Client: The target is 2-hydroxychromene-2-carboxylate isomerase from Alphaproteobacteria.

Target sequence: MSEPIKFYFDFSSPYGYFAALKIDELAASFGRQVEWHPMMLGAAMKVTGAKPLAEIELKGDYCKNDWDRLARYMEVPWTLPAVFPIGTLAASRAFYWLDDQDDALAKRFALAAFNVYFGQGRDITPAETVAEFAEPLGVDRDALLAAVQDQAIKQRLKDETGKAIDAGVFGSPFYIIDGEPFWGADRLWMIRRWLKSGGW

Starting minibinder: MKLKSISPLFSEKGSVYAAVFTDDNGNEYITFFLYYRDKDGNLQQYEITIPYNEEGFDEYKELRRKLLEWIDEQ

Modelled complex:
């Protein structure tokens, strides 16, 4: 039995959004499952001294064009939100609260969060907004609002972020496959080859 | 039931999630989760589960697309 692929991302990551739309189907074509790990990428960036790609001169303009053309190629909704980047504590905490109950629901929630933020351009920072878009999925609004303030859930996100950094995660999207790290939405082709061949 | 994969389609009116599950005997099923607002503004939630096999992969992708088109007509 192969270990699940570990998929790390921050909800405020455009490349994380594009990868989230593809990673499960890619993995399933090789009989592999994917564990999803939202994390606070800002904490990793403090360790490395990195800046958000959009804030880096020259690279920022490149990335904005690249996101547009990737969305056209993939034929998926895309809008760079007016409020970008954002802190994604509420969505990330809600994810771990749901994942403890039902991993399929947690993934639907995560995909909904990405769509609301990068598909619709709505700011998902407020917990109230997170509760609002989760409600159609059958998630109780008041329970979610309570969960994102729960100290055990807050600590869970902190612990998962720390474990990701300890494992070497420095960017989003990031994948660990049988101990082998890959970074970037532009590595999905290589991951496919790696899974097919067993590695090189 | 164990989740094997999930993939979404989104429109302005709603969403379809296609999720493949495996039972304890290795049989696979695909569930389509539909979420949208109808003409009256009411939230609608549906689940449609059918047997899954890889031979029908293209048919399942087409069904997912047709379900989203149906949602867009509501």
């Amino acid at each position: 039995m192969s270990e699940p692929i570990k998929f790390y991302f921050d909800f405020s990551s455009p490349y994380g959004y594009f990868a989230a739309l593809k990673i499960d189907e890619l993995a399933a074509s090789f009989g592999r499952q994917v564990e999803w790990h939202p994390m606070m990428l800002g904490a990793a960036m403090k360790v490395t001294g990195a800046k958000p790609l959009a804030e880096i001169e020259l690279k920022g303009d490149y990335c904005k064009n690249d996101w547009d053309r990737l969305a056209r190629y993939m034929e998926v909704p895309w809008t760079l939100p007016a409020v970008f980047p954002i802190g994604t504590l509420a969505a990330s905490r809600a994810f771990y609260w749901l994942d403890d109950q039902d991993d399929a629901l947690a993934k639907r929630f995560a995909l909904a969060a990405f769509n609301v933020y990068f598909g619709q351009g709505r700011d998902i920072t407020p917990a109230e907004t997170v509760a609002e878009f989760a409600e159609p999925l059958g998630v109780d609004r008041d329970a979610l609002l309570a969960a994102v303030q729960d100290q055990a859930i807050k600590q869970r996100l902190k612990d998962e972020t720390g474990k990701a950094i300890d494992a070497g995660v420095f960017g989003s999207p990031f994948y660990i496959i049988d101990g082998e790290p890959f970074w970037g939405a532009d590595r999905l082709w290589m991951i496919r080859r790696w899974l097919k061949s067993g590695g090189w | 039931m164990k989740l094997k994969s999930i993939s979404p389609l989104f429109s302005e009116k709603g969403s379809v999630y296609a999720a493949v599950f495996t039972d304890d005997n290795g049989n696979e099923y695909i569930t389509f989760f539909l979420y949208y607002r109808d003409k009256d503004g009411n939230l609608q939630q549906y689940e449609i589960t059918i047997p899954y096999n890889e031979e029908g992969f293209d048919e399942y992708k087409e069904l997912r697309r047709k379900l989203l088109e149906w949602i867009d007509e509501q």

Consultant: All structures and binding effects here are predictions, so experiments might show something different.

Client: What does Ala19Gln do to the binder?

Consultant: Ala19, on strand 2, has no lasting contact with the target. Predicted affinity decreases sharply. The variant has no reliable bound pose, so contacts cannot explain the loss.

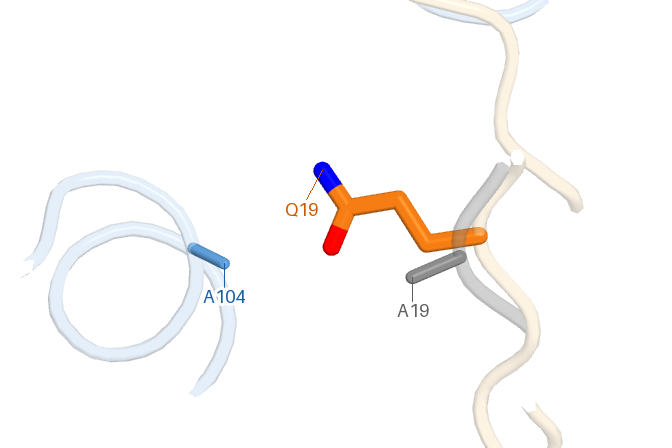
Ala19Gln overlaid on the baseline pose near target Ala104, with the old side chain gray, the new one orange and the target blue. Dashes in these pictures mark polar contacts in a single prediction; the text follows the consensus of the predictions, so the two can differ.

Client: And Leu3Glu?

Consultant: Leu3, on strand 1, rests against target Asp103, Ala104 and Lys107. The calculation strongly disfavors the substitution and cannot place the binder with confidence. Glutamate probably sacrifices nonpolar packing while bringing negative charge near Asp103.

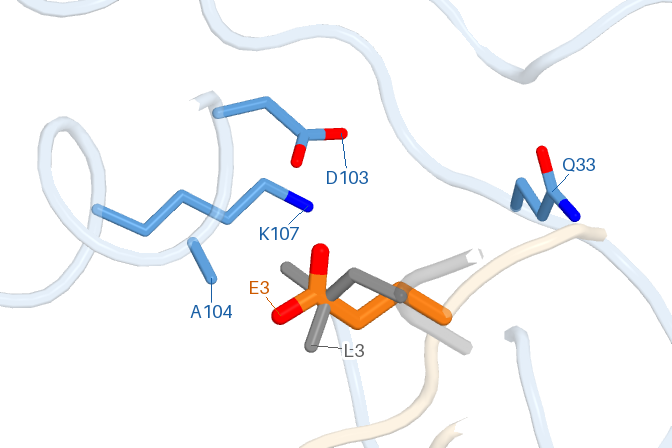
Leu3Glu on the baseline pose, with target Asp103, Ala104 and Lys107.

Client: What about Lys2Ala/Tyr35Phe?

Consultant: Lys2 grazes target Gln33. Tyr35, on strand 3, hydrogen-bonds to target Arg108 and lies against Pro136 and Leu137. Predicted affinity decreases greatly, and no dependable complex emerges. Losing the tyrosine's hydrogen-bonding hydroxyl is a plausible cause, though either substitution could contribute.

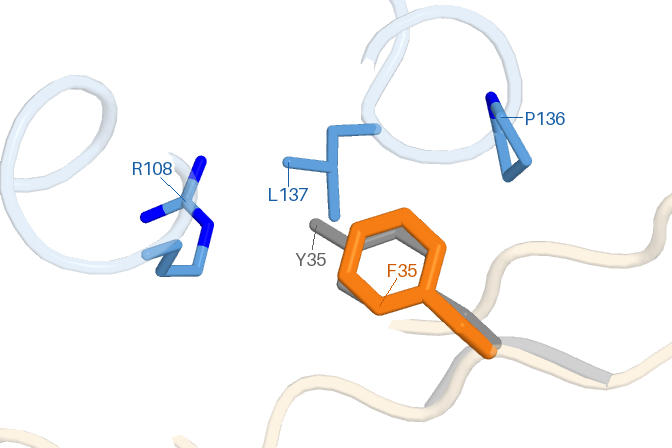
Tyr35Phe on the baseline pose, with target Arg108, Pro136 and Leu137.

Client: How does Phe10His fare?

Consultant: Phe10, on strand 1, covers target Leu111 and Asn115. Histidine is heavily disfavored by the calculation, leaving the pose uncertain. Its smaller, more polar ring is probably a poorer partner for leucine.

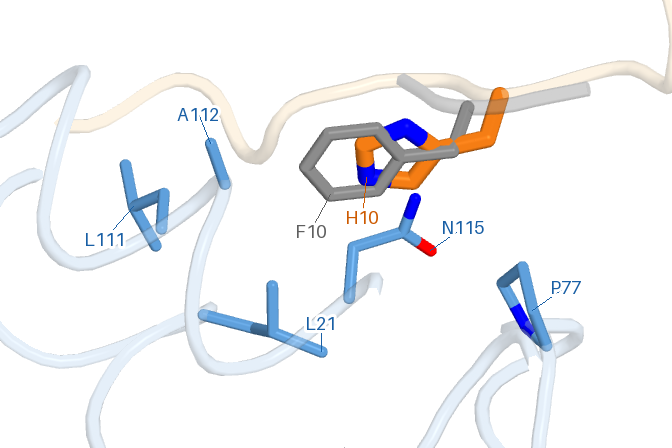
Phe10His on the baseline pose, with target Pro77, Leu111 and Asn115.

Client: What happens with Gln45Leu?

Consultant: Gln45, on strand 4, hydrogen-bonds to the backbone of target Pro136. There is a large decrease in predicted affinity, with no settled pose. Leucine's side chain cannot donate that bond, which may be why.

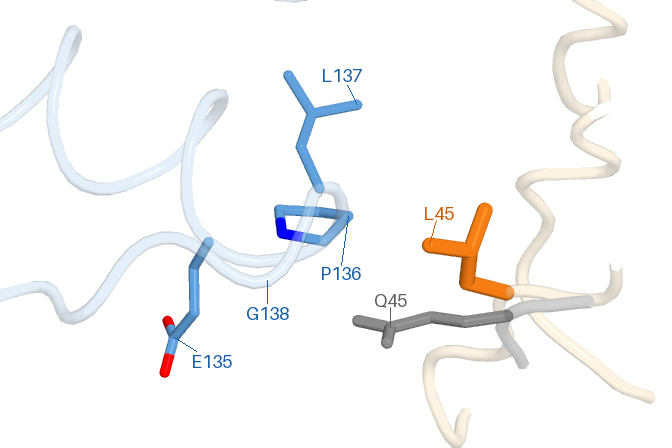
Gln45Leu on the baseline pose, with target Pro136 and Leu137.

Client: And Phe10Tyr?

Consultant: This adds a hydroxyl to the ring that meets target Leu111 and Asn115. The calculation strongly disfavors it and finds no convincing placement. Together with histidine, this suggests that the site tolerates polar groups poorly.

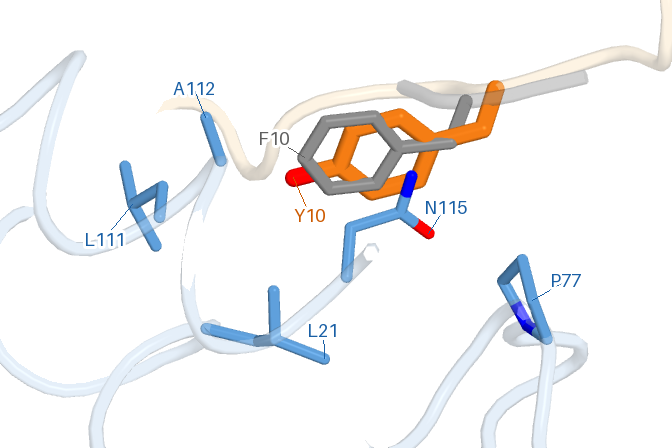
Phe10Tyr on the baseline pose, with target Pro77, Leu111 and Asn115.

Client: What about Ala18Ser/Gly56Arg?

Consultant: Neither Ala18, on strand 2, nor Gly56, in a loop, consistently touches the target. Predicted affinity increases, and both substitutions enter the baseline. The new residues make no regular target contact either, so contacts leave the gain unexplained.

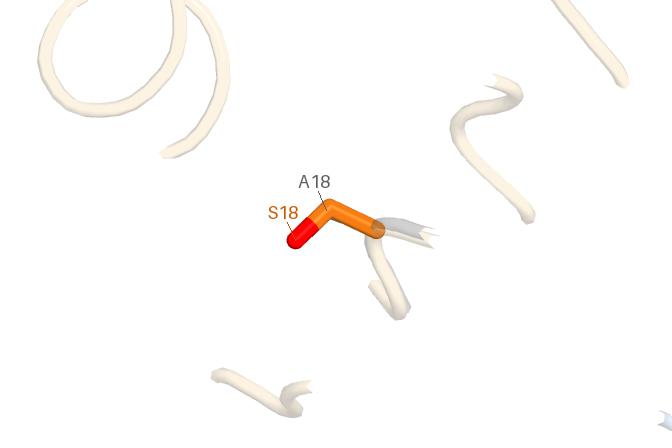
Ala18Ser, with no target residue near enough to draw.

Client: How does Ile6Met/Leu43Met compare with that baseline?

Consultant: Ile6, on strand 1, nestles among target Asp24, Lys107, Arg108 and Leu111, and its backbone hydrogen-bonds to Asp24. Leu43, on strand 4, meets target Pro136. Predicted affinity decreases steeply, and the binding arrangement is unresolved. Flexible methionine may fit less snugly than a branched side chain at either site.

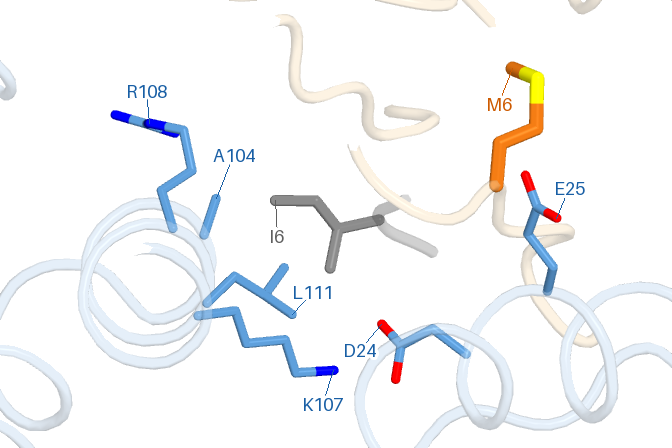
Ile6Met on the baseline pose, with target Asp24, Lys107, Arg108 and Leu111.

Client: And Lys4Ile/Pro8Ala?

Consultant: Both lie on strand 1, where Lys4 brushes target Ala28, Arg32 and Gln33, and Pro8 sits against target Leu21 and Leu111. The pair is favored by the calculation and joins the baseline. Ile4 settles against Gln33, while Ala8 only skims the leucines. Elsewhere, binder Ile6 reaches target Trp36, binder Tyr17 meets target Leu137, and binder Arg64 forms a salt bridge with target Glu25. Isoleucine suits strands and proline constrains them, so the strand may seat better, but neither substitution can be credited alone.

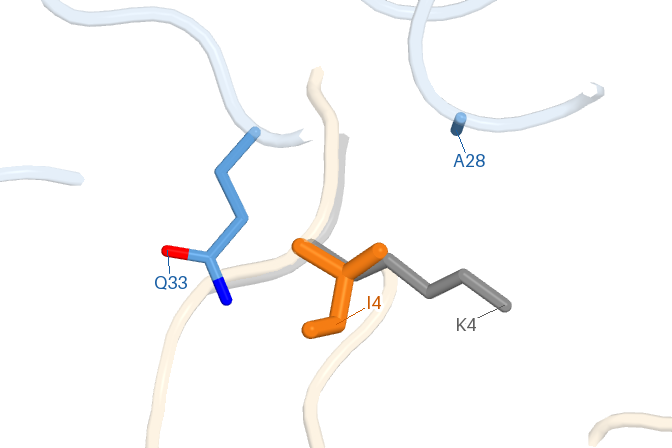
Lys4Ile, with target Ala28 and Gln33.

Client: What does Gln45Glu do?

Consultant: It replaces the amide that bonds to the backbone of target Pro136. Predicted affinity decreases, so glutamine stays. Glu45 hardly reaches Pro136, probably because a carboxylate cannot donate a hydrogen bond to a carbonyl, a limitation leucine shares. Binder Ser7 also trades its hydrogen bond with target Glu25 for one to the backbone of Leu21, and binder Tyr17 leaves target Leu137.

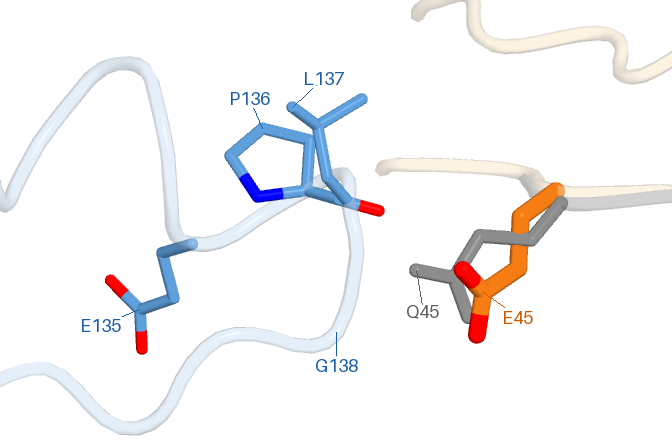
Gln45Glu, with target Glu135, Pro136 and Leu137.

Client: What about Leu3Ile/Tyr35Lys?

Consultant: Leu3 contacts target Asp103, Ala104 and Lys107, while Tyr35 spans target Arg108, Pro136 and Leu137. The calculation strongly disfavors this variant and yields no trustworthy pose. Lysine may be repelled by Arg108, and isoleucine's different branching may fit poorly, but their effects cannot be separated.

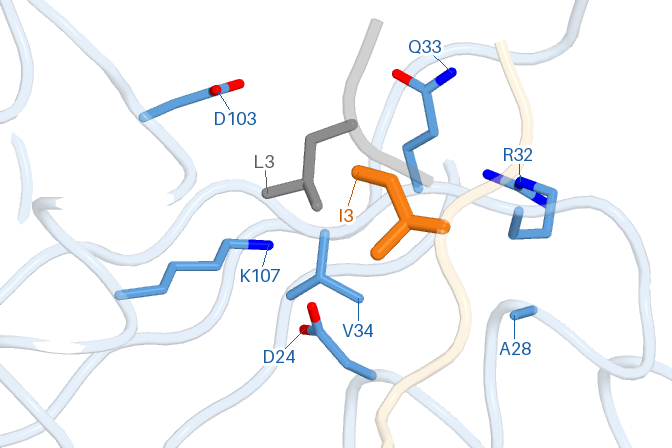
Leu3Ile on the baseline pose, with target Gln33, Asp103 and Lys107.

Client: And Ile4Val/Phe10Ile?

Consultant: Ile4 leans on target Gln33, and Phe10 now touches target Pro77 as well as Leu111 and Asn115. Predicted affinity decreases sharply, without a well-defined complex. Both replacements are nonpolar but smaller, suggesting that size or shape matters at one or both positions.

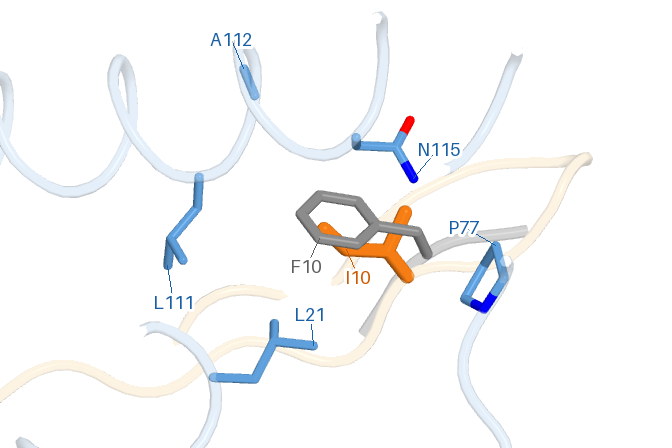
Phe10Ile, with target Pro77, Leu111 and Asn115.

Client: What does Ala19Gln do on the current baseline?

Consultant: Ala19 still lacks a stable target contact. Predicted affinity increases, and Gln19 is carried forward. It lies against target Ala104 and Arg108, hydrogen-bonding to the Ala104 backbone and to Arg108, while binder Tyr17 loses contact with target Leu111. An amide can both donate and accept hydrogen bonds, which suits these partners. Since the same substitution is strongly disfavored in the starting design, the intervening substitutions may position the binder so that glutamine fits.

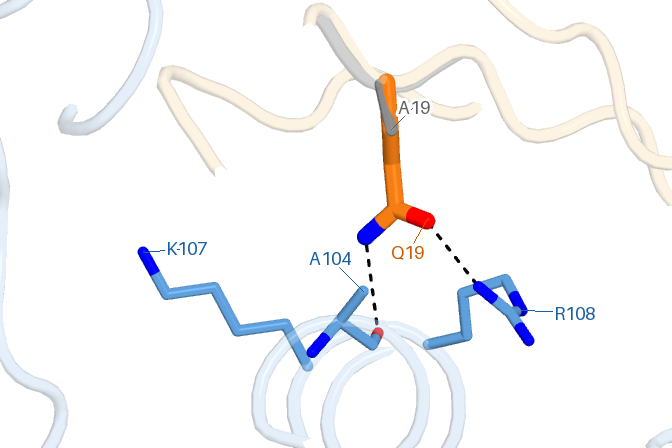
Ala19Gln, with target Ala104, Lys107 and Arg108.

Client: How about Gln19His/Leu43Phe?

Consultant: Gln19 makes those bonds to target Ala104 and Arg108, and Leu43 rests on target Pro136. The pair is heavily disfavored by the calculation, with no clear docking position. Histidine may miss the amide's geometry, or phenylalanine may crowd Pro136.

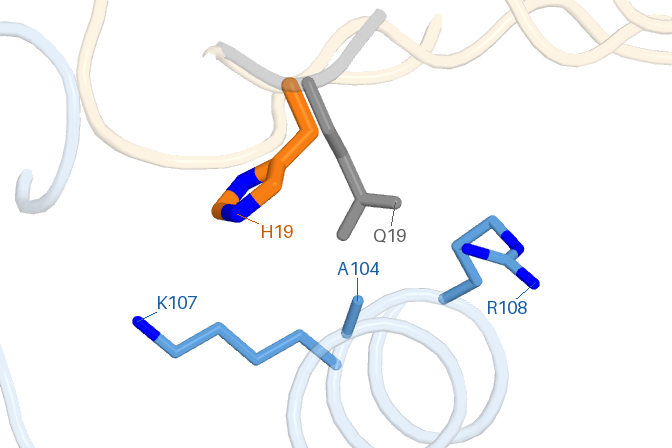
Gln19His on the baseline pose, with target Ala104, Lys107 and Arg108.

Client: And Phe10Gln/Leu43Met?

Consultant: Phe10 covers target Pro77, Leu111 and Asn115, and Leu43 adjoins target Pro136. Predicted affinity decreases greatly, and the pose is again uncertain. Losing the nonpolar ring is a likely cause, though methionine may contribute.

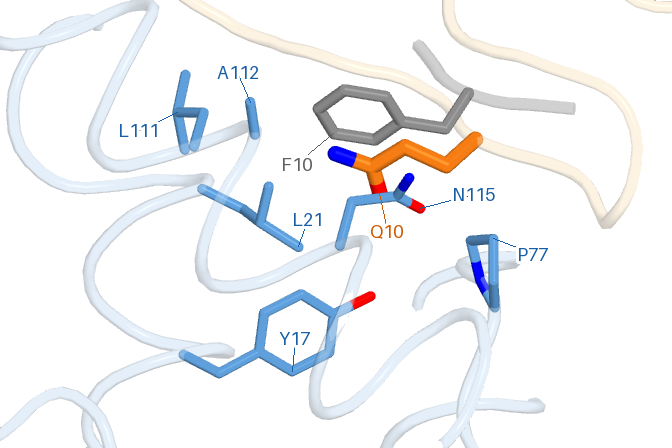
Phe10Gln on the baseline pose, with target Pro77, Leu111 and Asn115.

Client: Which design comes out best?

Consultant: The one carrying Lys4Ile/Pro8Ala/Ala18Ser/Ala19Gln/Gly56Arg. The calculation strongly favors it over the start and models its interface confidently.

Final sequence: MKLISISALFSEKGSVYSQVFTDDNGNEYITFFLYYRDKDGNLQQYEITIPYNEERFDEYKELRRKLLEWIDEQ

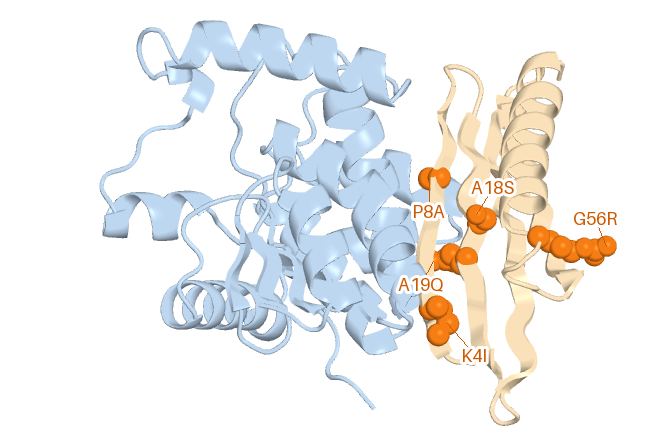
The final complex, with the target pale blue, the binder pale orange and side chains that differ from the start as orange spheres.

Client: What does this target want from a binder?

Consultant: The predictions favor nonpolar side chains along strand 1, with Leu3, Ile6 and Phe10 facing the target's helical surface from Asp103 to Asn115. They also favor an amide at binder position 19 and tyrosine at 35, both bonding to target Arg108, and leucine at 43 against target Pro136. The evidence for positions 6, 35 and 43 comes only from paired substitutions. Binder Ser7 and Arg64 supply polar partners for target Glu25. Glutamine is preferred at binder position 45, although its bond is not among the final design's main contacts.

The predictions argue against negative charge at binder positions 3 and 45, polar or smaller replacements for Phe10, and removing hydrogen-bonding groups facing target Arg108 or Pro136. These preferences can depend on the surrounding sequence, as Ala19Gln shows.